The target was an HTH LytTR-type domain-containing protein from Bacteroidota.

Target sequence: MKPKEQSVLLKIKSAEILFSVYPKDILYIEADGNFCKIKLVDGEIIKVAQRLCHYNTLFPQTIFCRIHKSYLLNLNHVKHYDKIDKCAVLVSNEKIPVSKRKTKDFLSQFFNKN

Starting minibinder sequence: MSEEEREREREQLYFYKYMRRHAEALIKAFNAYVASGGKSEDAKEEVEQFMMVINWLYNAFMREFPDSKYKEEVKRIYRRALEVYSKFLGLQ

The two are predicted to dock like this:
């Protein structure tokens, strides 16, 4: 995996506005019907007319992990995993659910990365 | 005490409480595994996953807060978790 691909500036269109976003600045991407909400580390939310699966193919799985049908999570921003509540606790202190089916893969990727 | 110092203290307490809660949950998962006669794959997986999380929390705590006032309590919780896990491994 090439480091430049992980650092490449993304152009994200939301309505008529073009946003420039680095992958490292994304906390997670949340499905919202036919749209996604891209949550940034600074607290901003970019709403895009794309399905979550589009972003699955855009990022390396070792960096962005599909932890739930509704969430694609940047593993670099996970502080730890709460197994009792079955959620990833982010550096922002937000809690994102990890589905039962995704837990094993998430733990393998998160603990191998950290 | 500055706000930064208060925040570090809250983080240490958070880790300590988290460690304790996960150790208690590990014990519950182990008891369920034993109650199943060692037959429950779900309980086995829960024991393994709780221990993985406890290892991570312990290592993170010791790395971030090596001089914490909770250090000995966290070590005691970790040793108890290791004792439970050792019993689990002896049943495999």
């Amino acid at each position: 995996m090439k480091p430049k691909e992980q650092s490449v500036l993304l152009k994200i269109k939301s309505a008529e506005i073009l946003f420039s976003v680095y992958p490292k600045d994304i906390l997670y991407i949340e499905a919202d019907g036919n749209f996604c909400k891209i949550k940034l580390v600074d607290g901003e939310i970019i709403k895009v007319a794309q399905r979550l699966c589009h972003y699955n193919t855009l990022f390396p799985q070792t960096i962005f992990c599909r932890i739930h049908k509704s969430y694609l999570l940047n593993l670099n921003h996970v502080k730890h995993y709460d197994k009792i509540d079955k959620c990833a606790v982010l550096v922002s202190n937000e809690k994102i659910p990890v589905s039962k089916r995704k837990t094993k893969d998430f733990l393998s990727q998160f603990f191998n990365k950290n | 005490m500055s706000e930064e110092e208060r925040e570090r203290e809250r983080e240490q307490l958070y880790f300590y409480k988290y460690m304790r809660r996960h150790a208690e949950a590990l014990i519950k998962a182990f008891n369920a595994y034993v109650a199943s006669g060692g037959k429950s794959e779900d309980a086995k997986e829960e024991v393994e996953q709780f221990m993985m999380v406890i290892n991570w929390l312990y290592n993170a705590f010791m790395r971030e807060f090596p001089d914490s006032k909770y250090k000995e309590e966290v070590k005691r919780i970790y040793r108890r978790a290791l004792e439970v896990y050792s019993k689990f491994l002896g049943l495999q």

All structures and changes in binding described here were computed, not measured.

## Mutant 1: position 21

Changing R to H at position 21 of the binder was predicted to impair binding severely. R21, in the first helix, had rested against target I84, but the mutant could not be placed on the target with confidence. Histidine is shorter and usually uncharged, so it may have lacked the reach and charge that suited arginine to a site near target D82 and D85. The starting design remained the current lead.

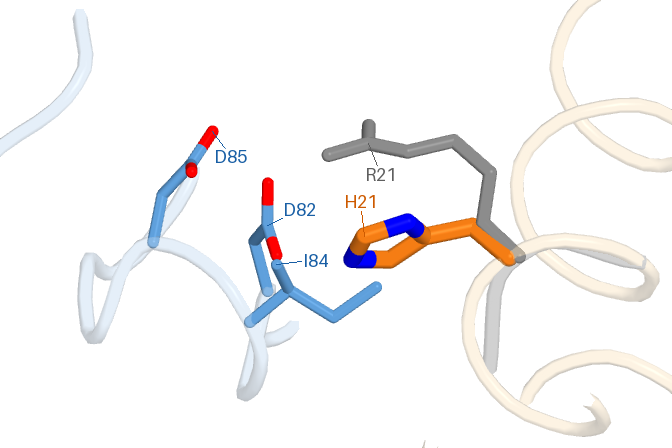
R to H at position 21, overlaid on the earlier pose near target D82, I84 and D85, with the old side chain gray, the new one orange and target residues blue. In every panel, a dashed line is a polar contact in that particular model; the text goes by what most predictions agree on, which may be fewer bonds.

## Mutant 2: position 22

With H to Y at position 22, predicted affinity fell sharply. Binder H22 had touched target D82 and I84 and hydrogen-bonded to the backbone of target K83. The mutant gave no reliable complex, perhaps because the longer tyrosine could not put its polar group where the imidazole had met the backbone. The edit was dropped.

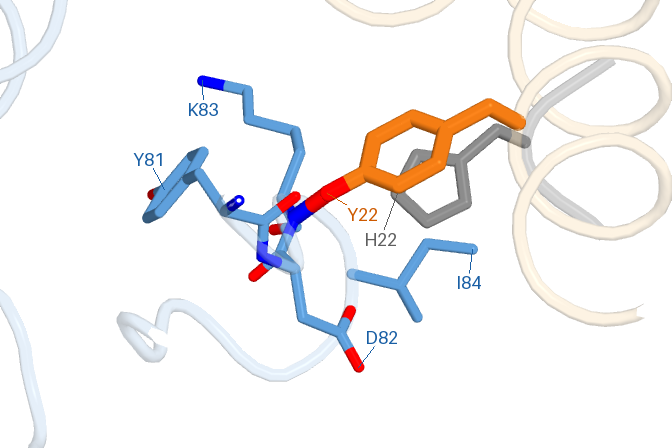
H to Y at position 22, beside target Y81, D82, K83 and I84.

## Mutant 3: position 25

The edit A to M at position 25 was computed to be unfavorable. Both side chains contacted target I84 from the first helix, so methionine added bulk without finding a new partner. A methyl group probably filled the space well enough, and alanine was retained.

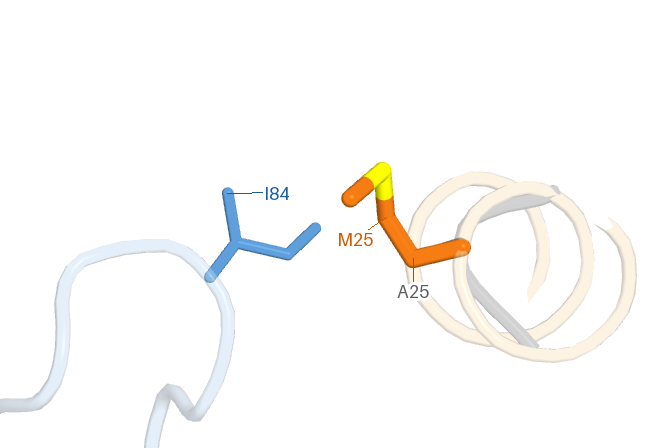
A to M at position 25, next to target I84.

## Mutant 4: positions 18, 53 and 55

Together, Y to L at position 18, V to I at position 53 and N to E at position 55 were predicted to be neutral. Binder L18 still touched target H80 and D82 but lost the tyrosine's hydrogen bond to D82, which now formed a salt bridge with binder R21. In the second helix, I53 kept valine's contact with target Y81 and also reached K83 and F111. Position 55 had no lasting contact in either form. Gains and losses may have cancelled, and the current lead stood.

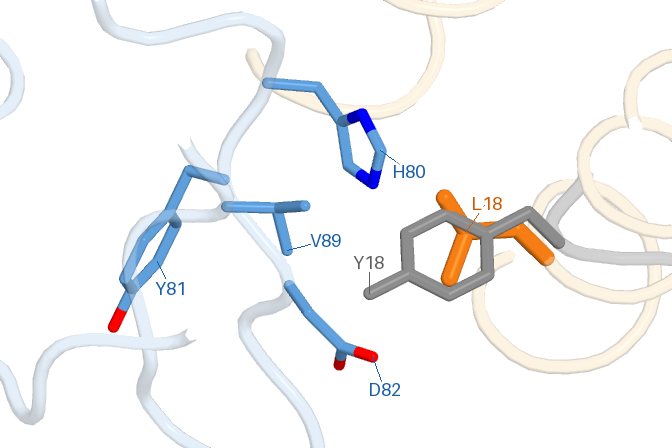
Y to L at position 18, with target H80, Y81, D82 and V89.

## Mutant 5: positions 45, 52 and 57

The modelled interaction became much weaker with E to K at position 45, M to S at position 52 and L to F at position 57. Along the binder's second helix, E45 had grazed target K104, M52 had lain against target F111, and L57 had met target H80. No dependable binding mode remained. Charge repulsion, lost hydrophobic surface and crowding were all plausible causes, and the three edits were discarded together.

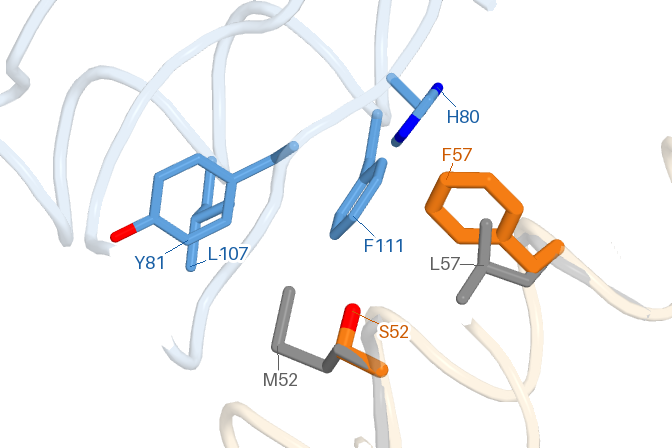
M to S at position 52 and L to F at position 57, overlaid on the earlier pose with target H80, Y81, L107 and F111.

## Mutant 6: position 45

Substituting E to P at position 45 was predicted to be strongly deleterious. The mutant's placement was uncertain, and losing glutamate's marginal contact with target K104 hardly explained that. Proline lacks a backbone amide hydrogen and may have distorted the second helix just ahead of binder E46, Q49 and F50, all of which met target K83. Glutamate stayed.

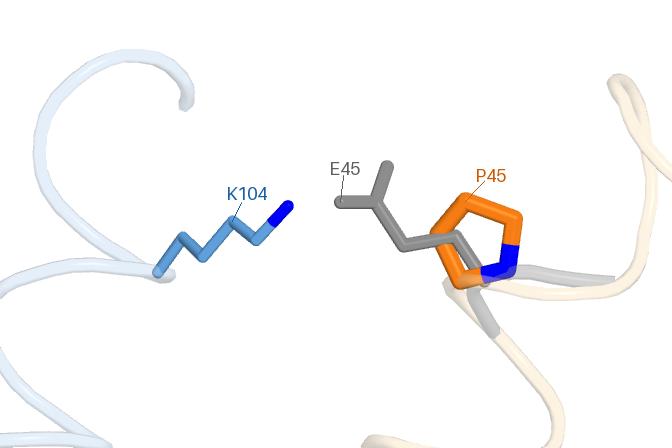
E to P at position 45, overlaid on the earlier pose near target K104.

## Mutant 7: position 50

Predicted affinity fell with F to L at position 50. The binder's phenyl ring had covered target K83 and I84, whereas leucine reached only K83. Hydrophobic character alone was apparently insufficient without the size to span both residues, and F50 was kept.

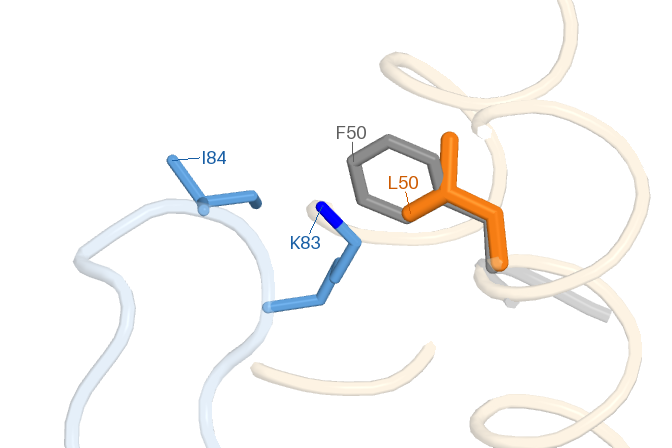
F to L at position 50, beside target K83 and I84.

## Mutant 8: positions 21, 45 and 52

A mutant carrying R to N at position 21, E to D at position 45 and M to E at position 52 was computed to be highly unfavorable. The original residues had touched target I84, K104 (faintly) and F111, respectively, but the new complex was too uncertain to interpret. Shortening residue 21 echoed mutant 1, and a charge beside target F111 could also have been costly. None of the edits could be blamed alone, and none was adopted.

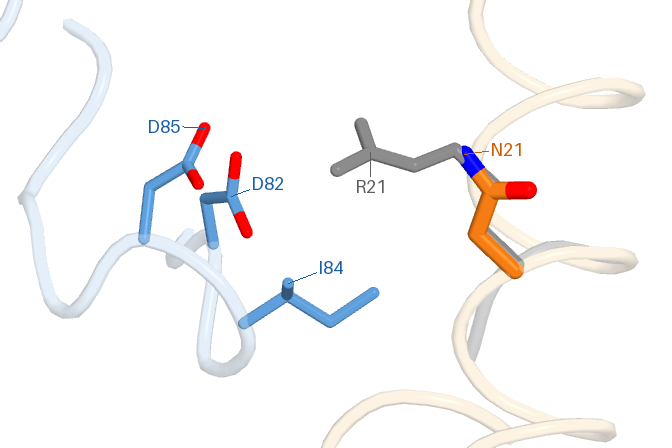
R to N at position 21, overlaid on the earlier pose with target D82, I84 and D85.

## Mutant 9: position 50

The edit F to E at position 50 was predicted to impair binding greatly, and it was rejected. No trustworthy arrangement replaced the ring's contacts with target K83 and I84. Although glutamate can pair with lysine, this site seemed to need nonpolar cover for the isoleucine and the lysine's hydrocarbon stem. That would also explain why leucine had cost less.

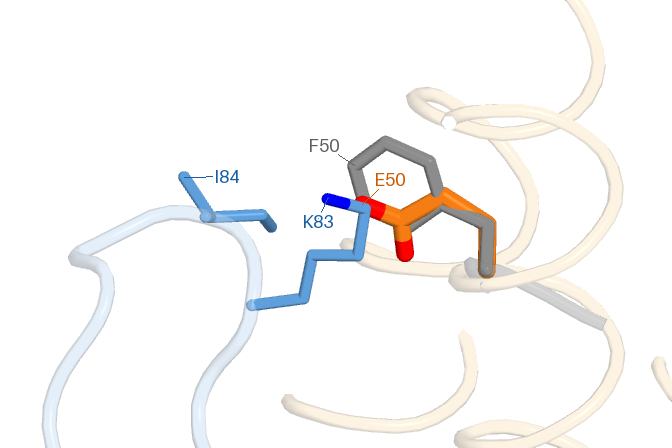
F to E at position 50, overlaid on the earlier pose near target K83 and I84.

## Mutant 10: positions 18, 49 and 57

Combining Y to W at position 18, Q to R at position 49 and L to F at position 57 made predicted affinity fall steeply. Binder Y18 and L57 had both contacted target H80, while binder Q49 had hydrogen-bonded to target K83 and touched L107. The mutant found no convincing position. Larger rings may have crowded H80, or arginine may have repelled K83. The current lead was unchanged.

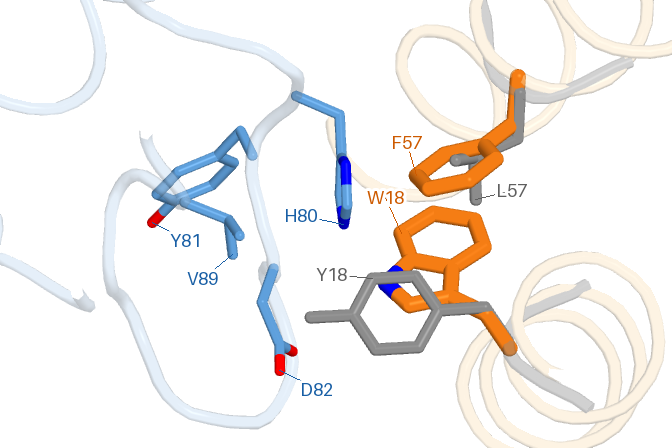
Y to W at position 18 and L to F at position 57, overlaid on the earlier pose with target H80, Y81, D82 and V89.

## Mutant 11: position 21

With R to E at position 21, the modelled interaction got far weaker. The arginine had leaned on target I84, and without it the complex was again poorly defined. Glutamate would bring negative charge toward target D82 and D85. Like histidine and asparagine, it also lacked arginine's length and positive charge, a possible common cause. R21 was retained.

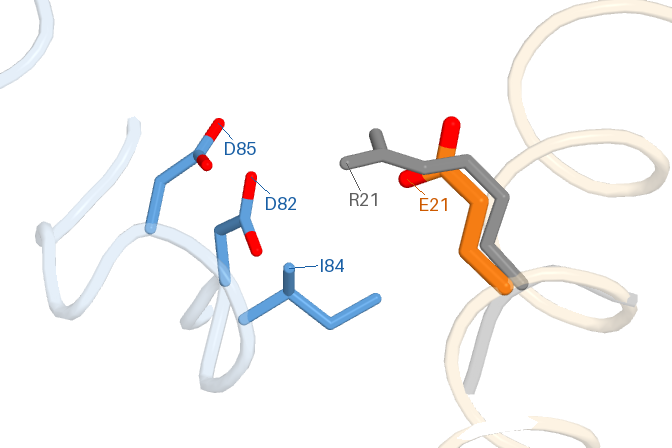
R to E at position 21, overlaid on the earlier pose beside target D82, I84 and D85.

## Mutant 12: position 53

Changing V to R at position 53 was predicted to be severely deleterious. Binder V53 had sat against target Y81, and the mutant yielded no credible complex. A long, charged side chain probably fitted badly among target Y81, L107 and F111, with the positive K83 close by. The edit was set aside.

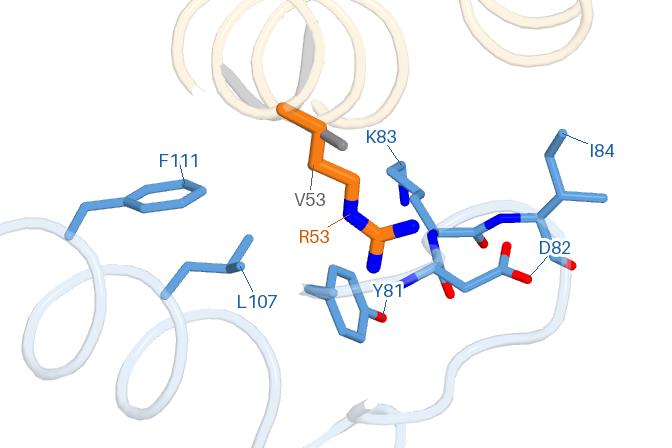
V to R at position 53, overlaid on the earlier pose among target Y81, K83, L107 and F111.

## Mutant 13: position 46

The edit E to R at position 46 was computed to be very unfavorable. Binder E46 had formed a salt bridge with target K83, and the mutant could not be positioned reliably. Reversing the charge presumably turned attraction into repulsion, so glutamate stayed.

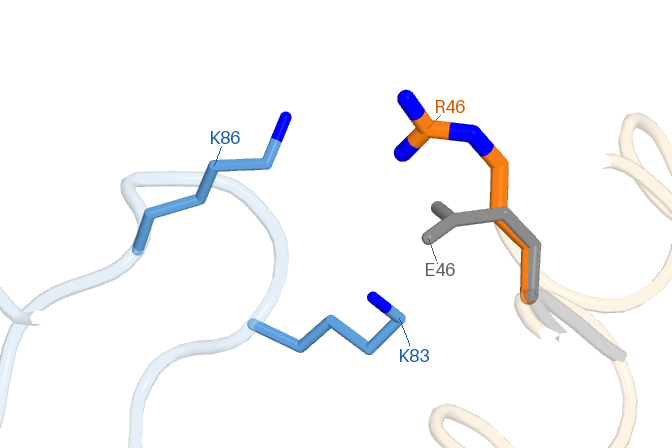
E to R at position 46, overlaid on the earlier pose near target K83 and K86.

## Mutant 14: position 46

Predicted affinity dropped markedly with E to K at position 46. Lysine could no more replace the salt bridge to target K83 than arginine could, and the binding mode was again unresolved. The agreement pointed to charge rather than side-chain shape as the problem. The starting design was still the current lead.

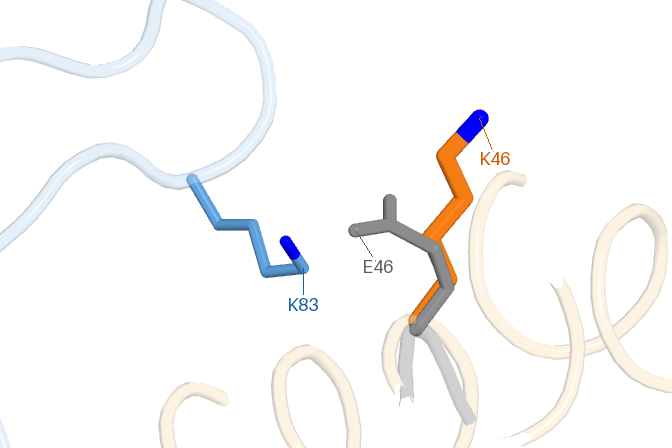
E to K at position 46, overlaid on the earlier pose beside target K83.

## Mutant 15: position 60

The edit A to R at position 60 was predicted to improve binding. Alanine had made no persistent contact, whereas arginine reached from the second helix to hydrogen-bond with the backbone of target K79. Elsewhere, binder F15 gained contact with target H80 as binder L57 lost it, and binder D42 formed a salt bridge with target K100. The benefit may therefore have come from both the new bond and a small resettling of the interface. This mutant became the current lead.

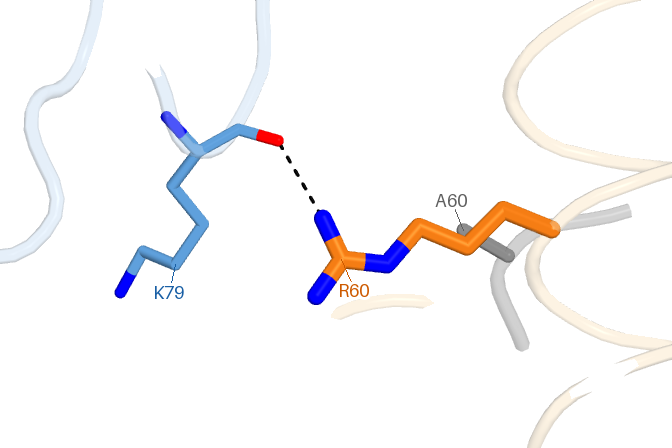
A to R at position 60, next to target K79.

## Mutant 16: position 53

On the new background, V to I at position 53 weakened the modelled interaction. As in mutant 4, isoleucine touched target K83 and F111 as well as Y81. However, binder F15 lost contact with target H80, and the bridge between binder D42 and target K100 disappeared. The extra carbon may have nudged the partners out of their fit, so that local gains were paid for elsewhere. Valine was kept.

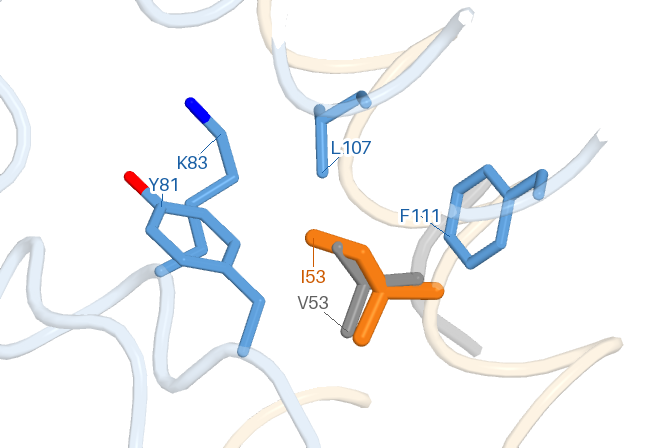
V to I at position 53, among target Y81, K83, L107 and F111.

## Mutant 17: positions 22, 49 and 60

Introducing H to W at position 22, Q to Y at position 49 and R to Y at position 60 was predicted to impair binding heavily. Binder H22 and Q49 had hydrogen-bonded to target K83, and binder R60 to the backbone of target K79. With bulky aromatics at all three sites, no well-defined complex emerged. The edit at position 22 recalled mutant 2, but the individual effects could not be separated, and the current lead was retained.

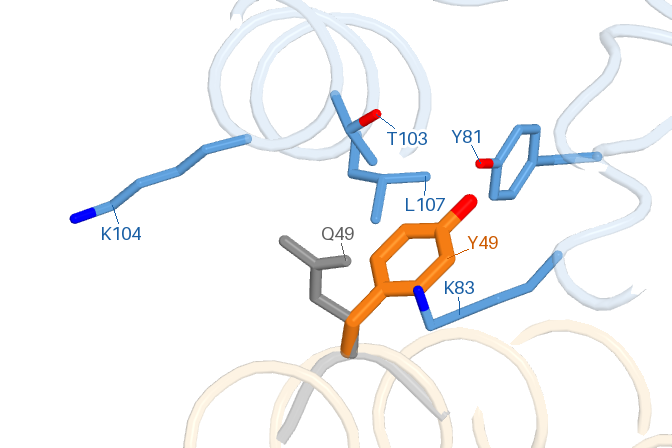
Q to Y at position 49, overlaid on the earlier pose with target Y81, K83, T103, K104 and L107.

## Mutant 18: position 18

Predicted affinity rose with Y to L at position 18. In the current lead, binder Y18 had touched and hydrogen-bonded to target H80, Y81 and D82, whereas leucine kept only a contact with H80. The contacts did not explain the gain, though buried hydrogen bonds do not always repay the cost of displacing water. The same edit had been part of the neutral mutant 4, where its companions or the different background may have masked it. L18 joined R60 in the current lead.

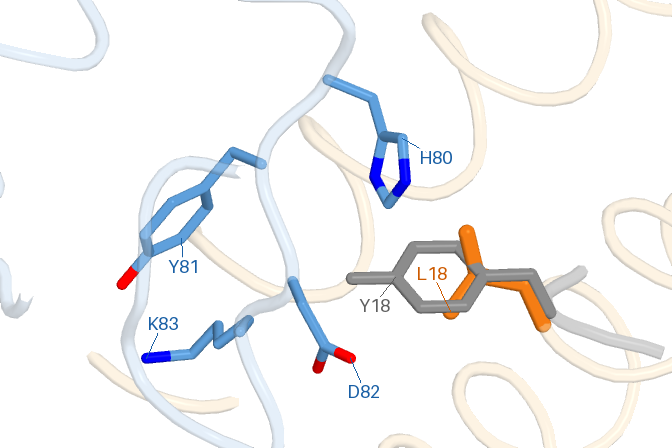
Y to L at position 18, beside target H80, Y81, D82 and K83.

## Mutant 19: positions 15, 29 and 49

The combination of F to W at position 15, A to V at position 29 and Q to E at position 49 was predicted to be beneficial. Binder W15 extended the old contact with target H80 to K79, while position 29 still had no stable partner. Binder E49 stayed against target K83 and L107 and exchanged a hydrogen bond to K83 for a salt bridge. Binder R21 also paired with target D82, although binder R60 lost its bond to the target K79 backbone. The broader ring and added charge pairs were plausible contributors, but no edit was tested alone. All three were carried forward.

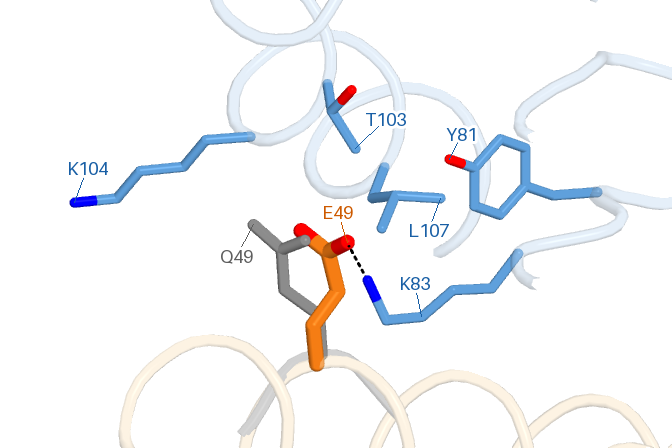
Q to E at position 49, with target Y81, K83, T103, K104 and L107.

## What the target favored

Mutant 19 was the best design overall, with a confidently modelled interface and predicted binding far stronger than at the start. It differed from the starting design by W15, L18, V29, E49 and R60.

Final sequence: MSEEEREREREQLYWYKLMRRHAEALIKVFNAYVASGGKSEDAKEEVEEFMMVINWLYNRFMREFPDSKYKEEVKRIYRRALEVYSKFLGLQ

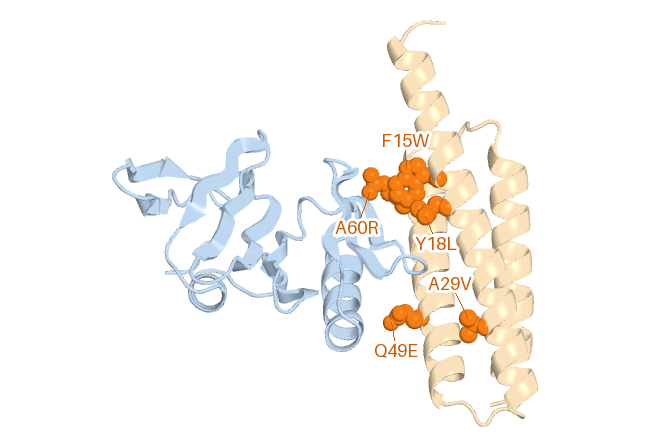
The final complex, with the target pale blue, the binder pale orange and side chains that differ from the start shown as orange spheres.

The predictions favored a binder whose two helices enclosed the target stretch from K79 to I84. Target K83 was best served by negative charge, from binder E46 and E49, and by a backbone hydrogen bond from binder H22. Target I84 was covered by a large aromatic at binder position 50, a small residue at 25 and the long R21, which also paired with target D82.

Around target H80, the preferred arrangement had leucine at binder position 18 and the aromatics Y14, W15 and W56. The last also reached target F110, F111 and N114, but it and Y14 were never varied. Compact valine suited binder position 53, against target Y81. Arginine was favored over alanine at position 60, although its hydrogen bond did not persist.

The predictions argued against positive charge at binder positions 46 and 53, shorter or acidic residues at 21, larger rings at 22, extra bulk at 25 and 53, smaller or charged residues at 50, and proline at 45. They rewarded a good fit of size and charge more consistently than added contacts.